# A helical minibinder against a YdhG-like domain-containing protein

The target is a YdhG-like domain-containing protein from Alphaproteobacteria, and the binder is a helical protein of 70 residues.

Target sequence: MTKINNHDAYIAAAPEQFRAMLGRLRAQLSRALPDAKEVMKYNMPGFQIEDTIIAGYAAFSRQCGLYVDPGAIASHADEIASLKLKATKTGVTFSVSNPITDELVEKLAISSRSKKGF

Starting design: MDEAIEKSAEELVEVAKKGTAGNVIMFIAVVIDQFPDDEDVLREILRRLKEKNPKLGAIFEKNYEKFLAQ

Co-folded model of the target and the binder:
């Protein structure tokens, strides 16, 4: 019984340097997605509407990631680049030294919800 | 090192068995982000995925090569 089973436990187990930032990210995602519920899928915390993950996040040893619909990443590529954040097709990474803004988190979450049909 | 590689490969296999195609693509990105600039690690993960689930290995390879080829 070693599985992390909720967002509080996930953040508590994350590297100490990221815990405050992850708590802030969780709060912003909750505000941006008031109709979503918190879930744990494949040991990753996420925000789900019906049967669809709208946004998820993760902590790694040296960085964190926010994962959303590929269309949301594509629609905000210029803003992501202007903040000097690195993106994949479906996610953006950030760290304490190069943080993601609350505004971008909100935009990505809302865009992801819309792209997924909600 | 070897334990982390095997864990990553096993987790992706589980996502491929029980998740949607969208979940698979998302978790490939998660694995890549976990090992930034660690090409040898990501190539070994790919090799193990090909052994465990050739179809998943092909999907990972296309996403990984596209990401790194740029």
């Amino acid at each position: 019984m070693t599985k992390i089973n909720n967002h509080d436990a996930y953040i508590a187990a994350a590297p100490e340097q990221f815990r405050a930032m992850l708590g802030r990210l969780r709060a912003q995602l909750s505000r941006a997605l008031p109709d979503a519920k918190e879930v744990m899928k494949y040991n990753m915390p996420g925000f789900q509407i019906e049967d669809t993950i709208i946004a998820g996040y993760a902590a790694f040893s040296r960085q964190c990631g926010l994962y959303v619909d590929p269309g949301a990443i594509a629609s905000h590529a210029d803003e992501i680049a202007s903040l000097k954040l690195k993106a994949t097709k479906t996610g953006v990474t950030f760290s304490v030294s190069n943080p993601i803004t609350d505004e971008l988190v909100e935009k990505l979450a809302i865009s992801s919800r819309s792209k997924k049909g909600f | 090192m070897d334990e982390a590689i095997e864990k990553s490969a096993e987790e992706l296999v589980e996502v491929a068995k029980k998740g949607t195609a969208g979940n698979v693509i998302m978790f490939i990105a998660v694995v890549i982000d976990q090992f930034p600039d660690d090409e040898d690690v990501l190539r070994e993960i790919l090799r193990r995925l090909k052994e465990k689930n050739p179809k998943l290995g092909a999907i990972f390879e296309k996403n990984y090569e596209k990401f790194l080829a740029q």

Every structure here is predicted, and every outcome is computed from the modelled interface rather than measured.

The starting design meets the target mainly through helix 2. Binder Met26, Ala29 and Val30 gather around target Tyr67, while Val30, Asp33 and Gln34 lie against target Phe60. Asp33 also touches target Thr93 and forms hydrogen bonds with target Tyr67 and, through backbone, Gln63. Earlier in the helix, Phe27 rests on target Tyr42 and Met44. That tyrosine also meets binder Val15 in helix 1 and shares a backbone hydrogen bond with Gly19 in the following loop.

Each step edits the incumbent, the best design so far, and is judged against it.

## Step 1: p.Lys66Glu

With p.Lys66Glu, the design scores far above the start. Lys66, in helix 4, has no stable partner, whereas glutamate forms a salt bridge with target Lys89, so charge complementarity is the likely cause. Binder Ile25 and Met26 also gain contact with target Lys89 and Thr90, while Val15 leaves target Tyr42 and Phe27 leaves target Met44. The edit is kept.

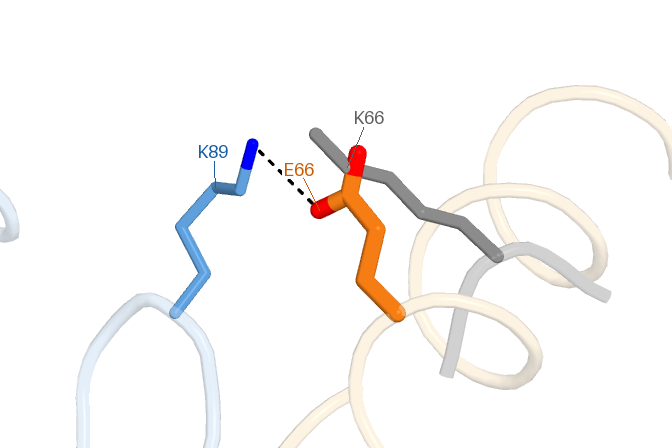
Binder edit p.Lys66Glu beside target Lys89, with the old side chain gray, the new one orange and the target residue blue. Throughout, dashed lines are the polar contacts of just the one model drawn; the text follows the consensus of the predictions, so the two can differ.

## Step 2: p.Ala29Gly/p.Asp37Ile

Predicted affinity is far lower with p.Ala29Gly/p.Asp37Ile. Ala29 sits against target Tyr67 and Thr88, which glycine hardly reaches, and glycine also tends to destabilize helices. Loop residue Asp37 has no lasting contact, and isoleucine only grazes target Arg62. The missing methyl group is a plausible cause, but the two edits cannot be separated. Both are dropped.

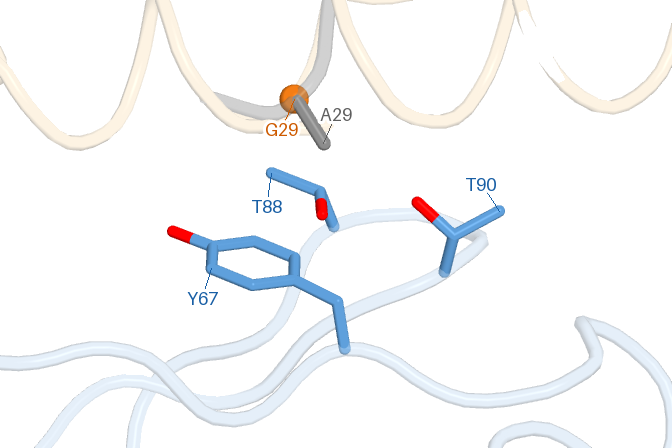
Edit p.Ala29Gly with target Tyr67, Thr88 and Thr90.

## Step 3: p.Asp33Met

The p.Asp33Met variant scores far below the incumbent and is discarded. Aspartate fits among target Phe60, Tyr67 and Thr93 and hydrogen-bonds to the tyrosine. With methionine, the binder cannot be placed reliably, so there are no new contacts to read. A longer, nonpolar side chain presumably cannot stand in for the carboxylate.

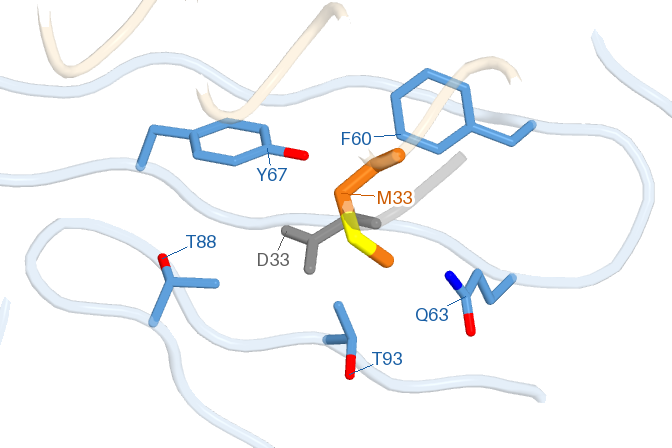
Edit p.Asp33Met among target Phe60, Gln63, Tyr67 and Thr93.

## Step 4: p.Glu11Phe/p.Ile25Leu

Together, p.Glu11Phe/p.Ile25Leu give higher predicted affinity, and both carry forward. In helix 1, an unengaged glutamate becomes a ring lying against target Tyr42. In helix 2, leucine gives up most of isoleucine's contact with target Lys89 and Thr90. Binder Val15, Met26 and Phe27 pick up target Tyr42, Ile53 and Met44 respectively, although other contacts lapse, including a salt bridge from binder Asp38 to target Arg62. Fuller hydrophobic packing may explain the gain, but neither edit is tested alone.

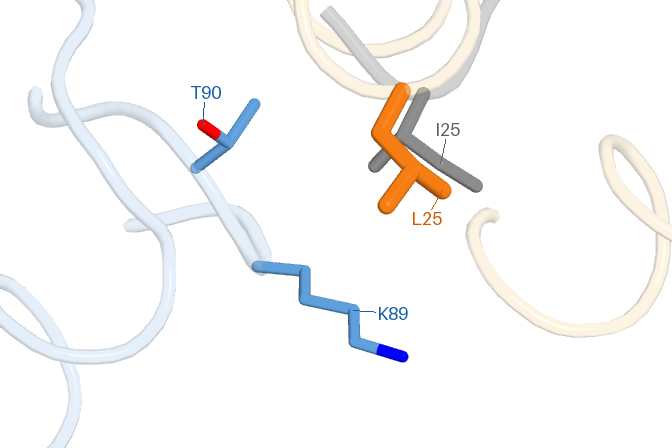
Edit p.Ile25Leu beside target Lys89 and Thr90.

## Step 5: p.Asp33Arg

Predicted affinity is far lower after p.Asp33Arg, and the incumbent stands. As with methionine, no trustworthy binding mode emerges. Since both a nonpolar and a cationic replacement fail, the site by target Phe60 and Tyr67 appears to need a short hydrogen-bond acceptor.

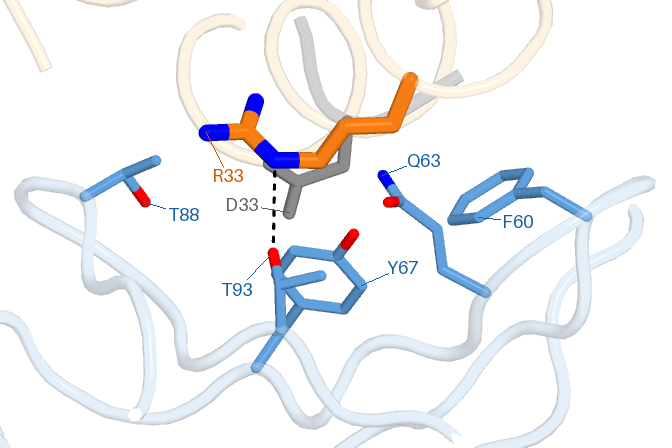
Edit p.Asp33Arg among target Phe60, Gln63, Tyr67 and Thr93.

## Step 6: p.Lys18Val

The p.Lys18Val variant scores about level with the incumbent and is not retained. At the end of helix 1, lysine and valine alike only brush target Tyr42, which probably leaves their differences in charge and shape little to act on.

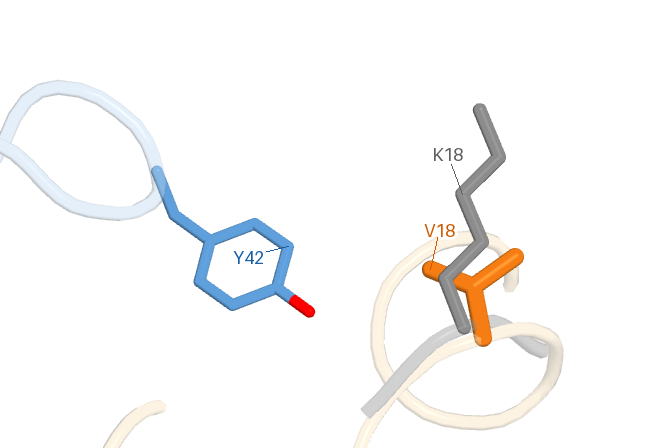
Edit p.Lys18Val near target Tyr42.

## Step 7: p.Phe67Gly

With p.Phe67Gly, the design scores far below the incumbent. Binder Phe67, in helix 4, leans on target Lys86 and Thr88. Glycine holds neither, and binder Gln70 loses its hydrogen bond to the backbone of target Ala87. New contacts from binder Pro36 to target Arg62 and Gln63 do not compensate. Lost packing and a looser helix end may both contribute, and phenylalanine stays.

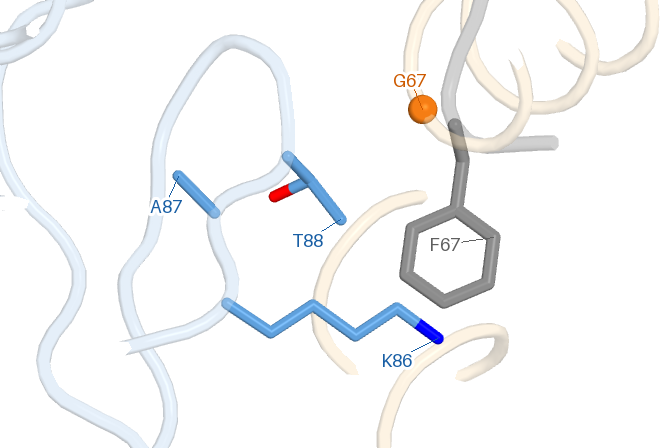
Edit p.Phe67Gly with target Lys86, Ala87 and Thr88.

## Step 8: p.Phe67Thr

Predicted affinity is essentially unchanged by p.Phe67Thr, so the incumbent remains. Threonine lets go of target Lys86 but still meets Thr88, and the hydrogen bond from binder Gln70 survives. Binder Pro36 again gains contacts. Set beside glycine, this suggests that reaching target Thr88 matters more than having an aromatic ring.

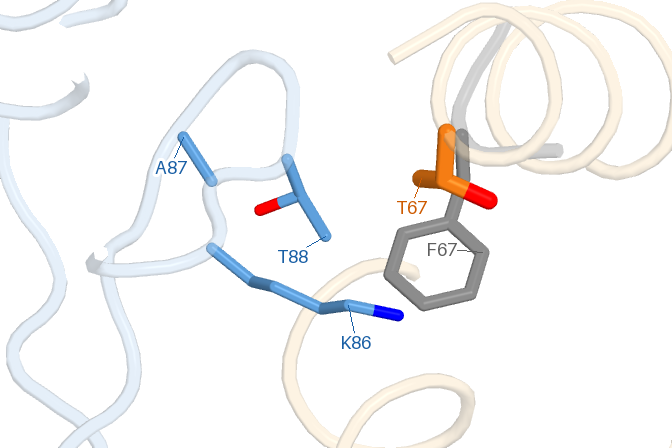
Edit p.Phe67Thr with target Lys86, Ala87 and Thr88.

## Step 9: p.Phe27Lys

The edit p.Phe27Lys lowers predicted affinity and is set aside. Phenylalanine spans target Tyr42 and Met44, while lysine keeps only the tyrosine. Binder Phe11 and Val15 come away from that tyrosine, and Met26 from target Ile53. A charge seems to unsettle the whole hydrophobic cluster, outweighing gains such as a salt bridge between binder Asp38 and target Arg62.

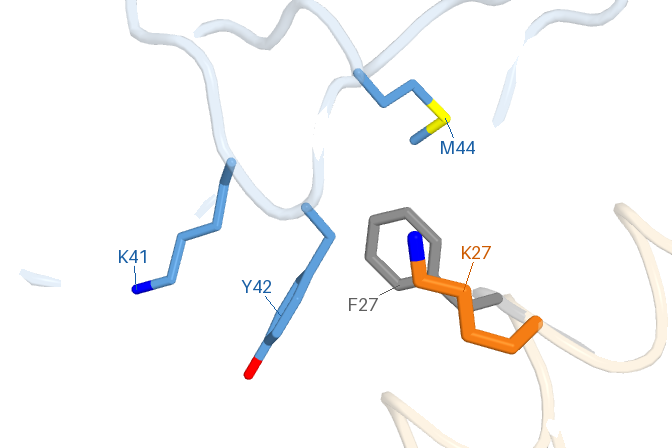
Edit p.Phe27Lys beside target Lys41, Tyr42 and Met44.

## Step 10: p.Phe11Trp

The p.Phe11Trp variant scores below the incumbent, which keeps its phenylalanine. Either ring lies against target Tyr42, and the variant even adds the bridge from binder Asp38 to target Arg62. The contacts do not explain the decline, though the bulkier indole may fit less comfortably.

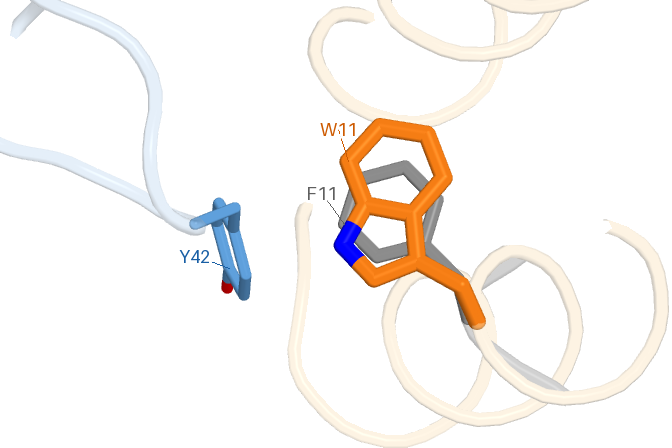
Edit p.Phe11Trp beside target Tyr42.

## Step 11: p.Gly19Glu/p.Gln70Leu

The pair p.Gly19Glu/p.Gln70Leu scores far below the incumbent and is dropped. Glutamate adds packing and a hydrogen bond with target Tyr42, which Gly19 only skims in the incumbent. At the binder's C terminus, Gln70 rests on target Lys86 and bonds to the backbone of Ala87, while leucine scarcely reaches either. That lost bond could be responsible, as could strain from replacing a loop glycine.

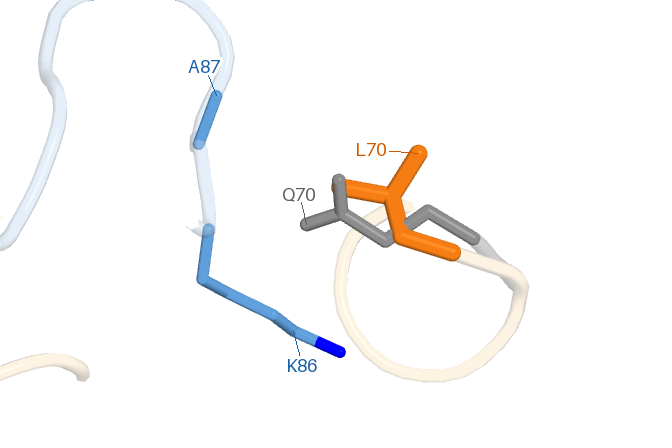
Edit p.Gln70Leu with target Lys86 and Ala87.

## Step 12: p.Gln34Met

Predicted affinity holds roughly steady with p.Gln34Met, and the edit is not adopted. Both side chains lie against target Phe60 from the end of helix 2. They are of similar length, so this contact seems to depend more on reach than on the amide.

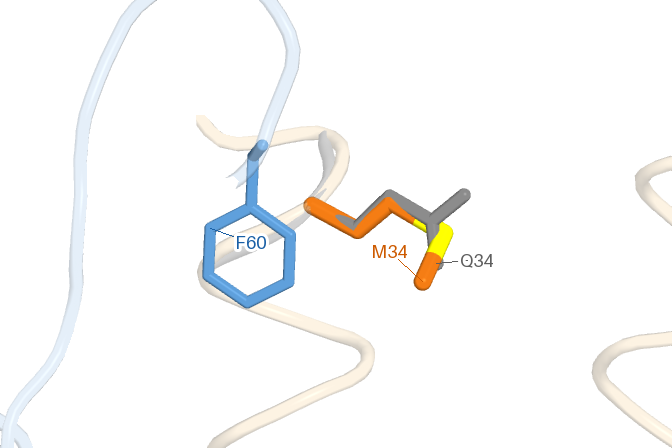
Edit p.Gln34Met beside target Phe60.

## Step 13: p.Phe27Arg

With p.Phe27Arg, predicted affinity is lower, and the incumbent stays. Arginine trades the ring's packing against target Tyr42 and Met44 for a hydrogen bond to the Tyr42 backbone. Binder Asn23 gains contact with that tyrosine, but Met26 loses target Ile53 and Phe67 loses target Lys86. As with lysine, a cationic side chain looks ill suited to this nonpolar patch.

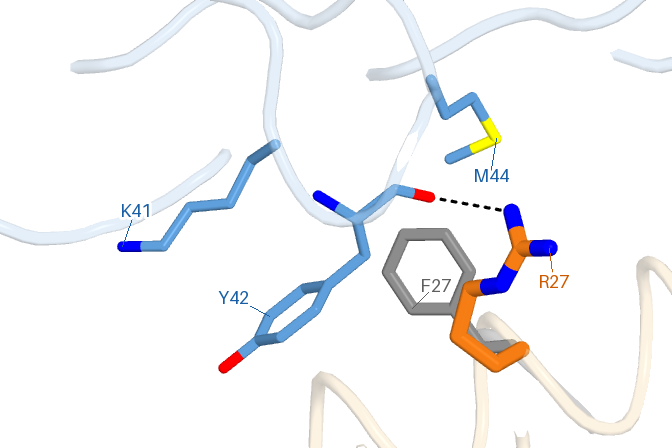
Edit p.Phe27Arg beside target Lys41, Tyr42 and Met44.

## Step 14: p.Asn23Glu

The p.Asn23Glu variant scores above the incumbent and replaces it. Asn23, near the start of helix 2, makes only glancing contact with target Tyr42 and Ile53. Glutamate, longer and negatively charged, forms a salt bridge with target Lys41. The benefit probably comes from pairing a charge at the rim of the hydrophobic patch while leaving its packing intact.

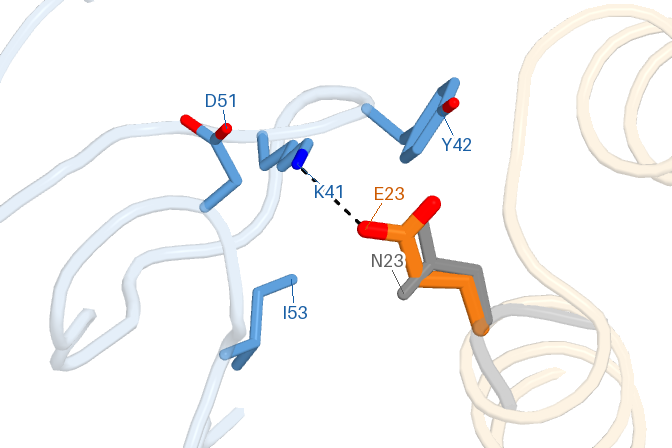
Edit p.Asn23Glu with target Lys41, Tyr42, Asp51 and Ile53.

## Step 15: p.Asn63Tyr

After p.Asn63Tyr, the design scores about the same, and the edit is left behind. Asn63, in helix 4, just grazes target Lys89. Tyrosine lies against target Thr88 and Lys89 and hydrogen-bonds along the stretch from Thr88 to Thr90, while binder Met26 loses target Met44. The richer contacts do not account for the flat result; the cost of stripping water from polar groups may offset them.

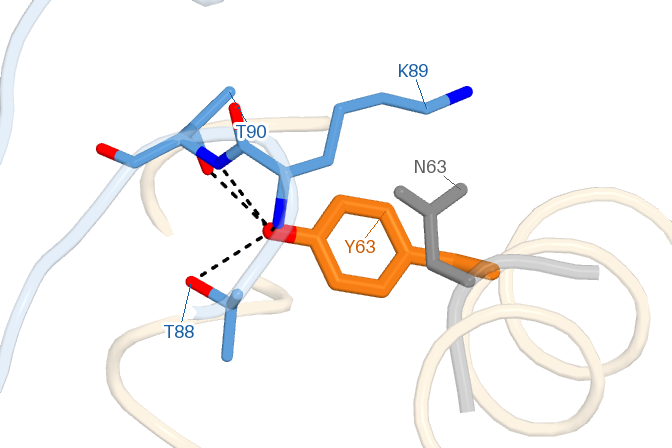
Edit p.Asn63Tyr with target Thr88, Lys89 and Thr90.

## Step 16: p.Gln70Val

The edit p.Gln70Val gives far lower predicted affinity and is rejected. Glutamine hydrogen-bonds to the backbone of target Ala87, which the short, nonpolar valine hardly meets. This single edit points to the bond's importance and suggests that p.Gln70Leu could have been enough to cause the loss in step 11.

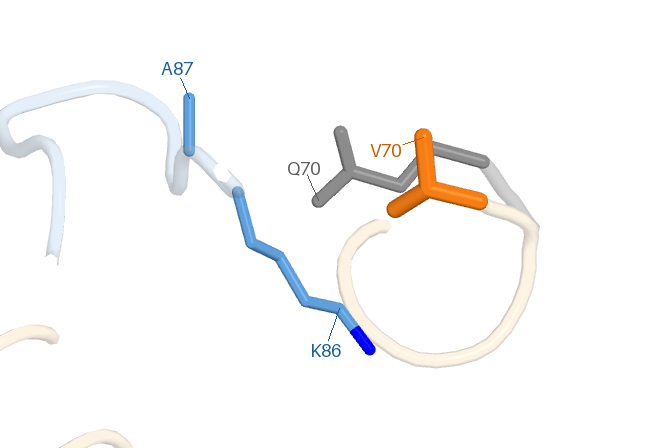
Edit p.Gln70Val with target Lys86 and Ala87.

## Step 17: p.Phe67Asp

The p.Phe67Asp variant scores below the incumbent and is not kept. The ring's packing against target Lys86 and Thr88 gives way to faint contact with Ala87 and Thr88, and binder Ala29 also loses that threonine. This fits the glycine and threonine results: the only tolerated replacement is the one that stays seated on target Thr88.

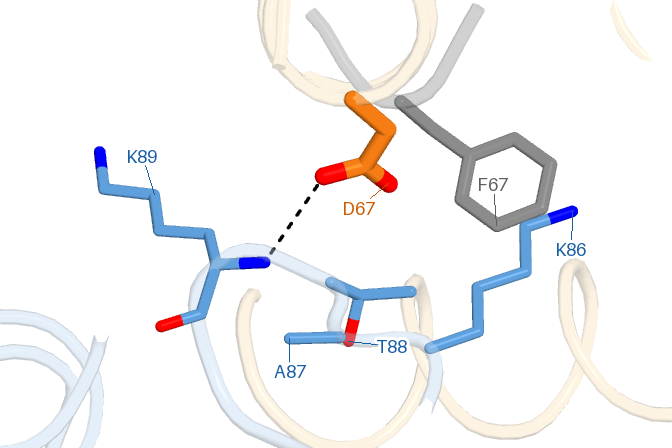
Edit p.Phe67Asp with target Lys86, Ala87, Thr88 and Lys89.

## Step 18: p.Ala29Ser

Predicted affinity is higher with p.Ala29Ser, and the variant becomes the incumbent. Serine preserves alanine's fit against target Tyr67 and Thr88 and adds hydrogen bonds to target Thr88 and Thr90, including the latter's backbone. Binder Leu25 gives up a backbone hydrogen bond to the same Thr90. The hydroxyl appears small enough to fit and well placed to satisfy polar neighbours.

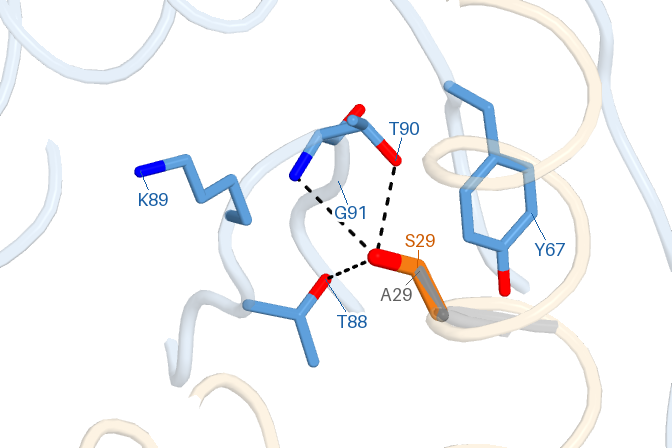
Edit p.Ala29Ser among target Tyr67, Thr88, Lys89, Thr90 and Gly91.

## Step 19: p.Met26Asn

The p.Met26Asn variant scores on a par with the incumbent, which is retained. Methionine lies against target Met44, Ile53 and Tyr67, whereas asparagine only brushes target Met44, Tyr67 and Thr90. Binder Gly19 also loses its backbone hydrogen bond with target Tyr42. The contacts do not explain why these losses cost so little.

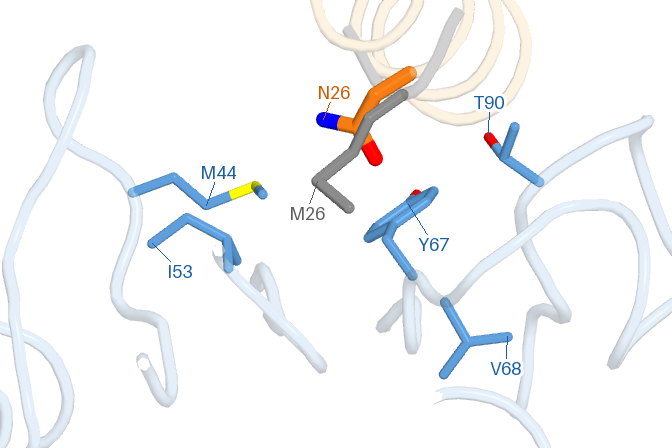
Edit p.Met26Asn among target Met44, Ile53, Tyr67 and Thr90.

## The final design

The best design is the incumbent from step 18, carrying p.Glu11Phe/p.Asn23Glu/p.Ile25Leu/p.Ala29Ser/p.Lys66Glu. It scores far above the start, and its interface is predicted with confidence.

Final sequence: MDEAIEKSAEFLVEVAKKGTAGEVLMFISVVIDQFPDDEDVLREILRRLKEKNPKLGAIFEKNYEEFLAQ

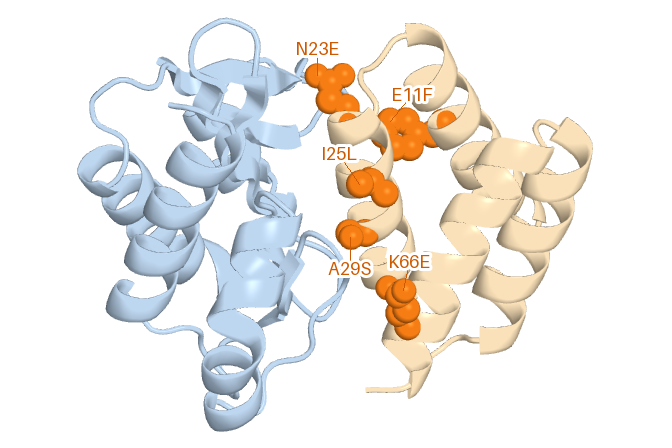
The whole final complex, with the target pale blue, the binder pale orange and the side chains that differ from the start as orange spheres.

## What this target wants from a binder

At the centre, the predictions favor a helix laid across target Phe60 and Tyr67, with short polar side chains flanking binder Val30. Position 33 is best left as aspartate, since methionine and arginine each leave no reliable complex. At position 29, serine combines a close fit with hydrogen bonds to target Thr88 and Thr90.

Around target Tyr42 and Met44, they favor a hydrophobic cluster of binder Phe11, Val15 and Phe27. Positive charge at 27 and tryptophan at 11 lower predicted affinity. Acidic residues do well opposite target lysines, with binder Glu23 facing Lys41 and binder Glu66 facing Lys89, although the latter bridge, seen when the edit is made, is not among the final model's steady contacts.

Along the target loop from Lys86 to Thr88, the predictions favor glutamine at binder position 70 to bond with the backbone, and phenylalanine or threonine at 67 to rest on the threonine. Binder positions 18, 26, 34 and 63 each tolerate the one replacement tried, so added or lost contacts alone are an uncertain guide. The edits to avoid are those that replace binder Asp33, put a positive charge in the hydrophobic cluster, leave glycine or aspartate at 67, or exchange the amide of Gln70 for an aliphatic side chain.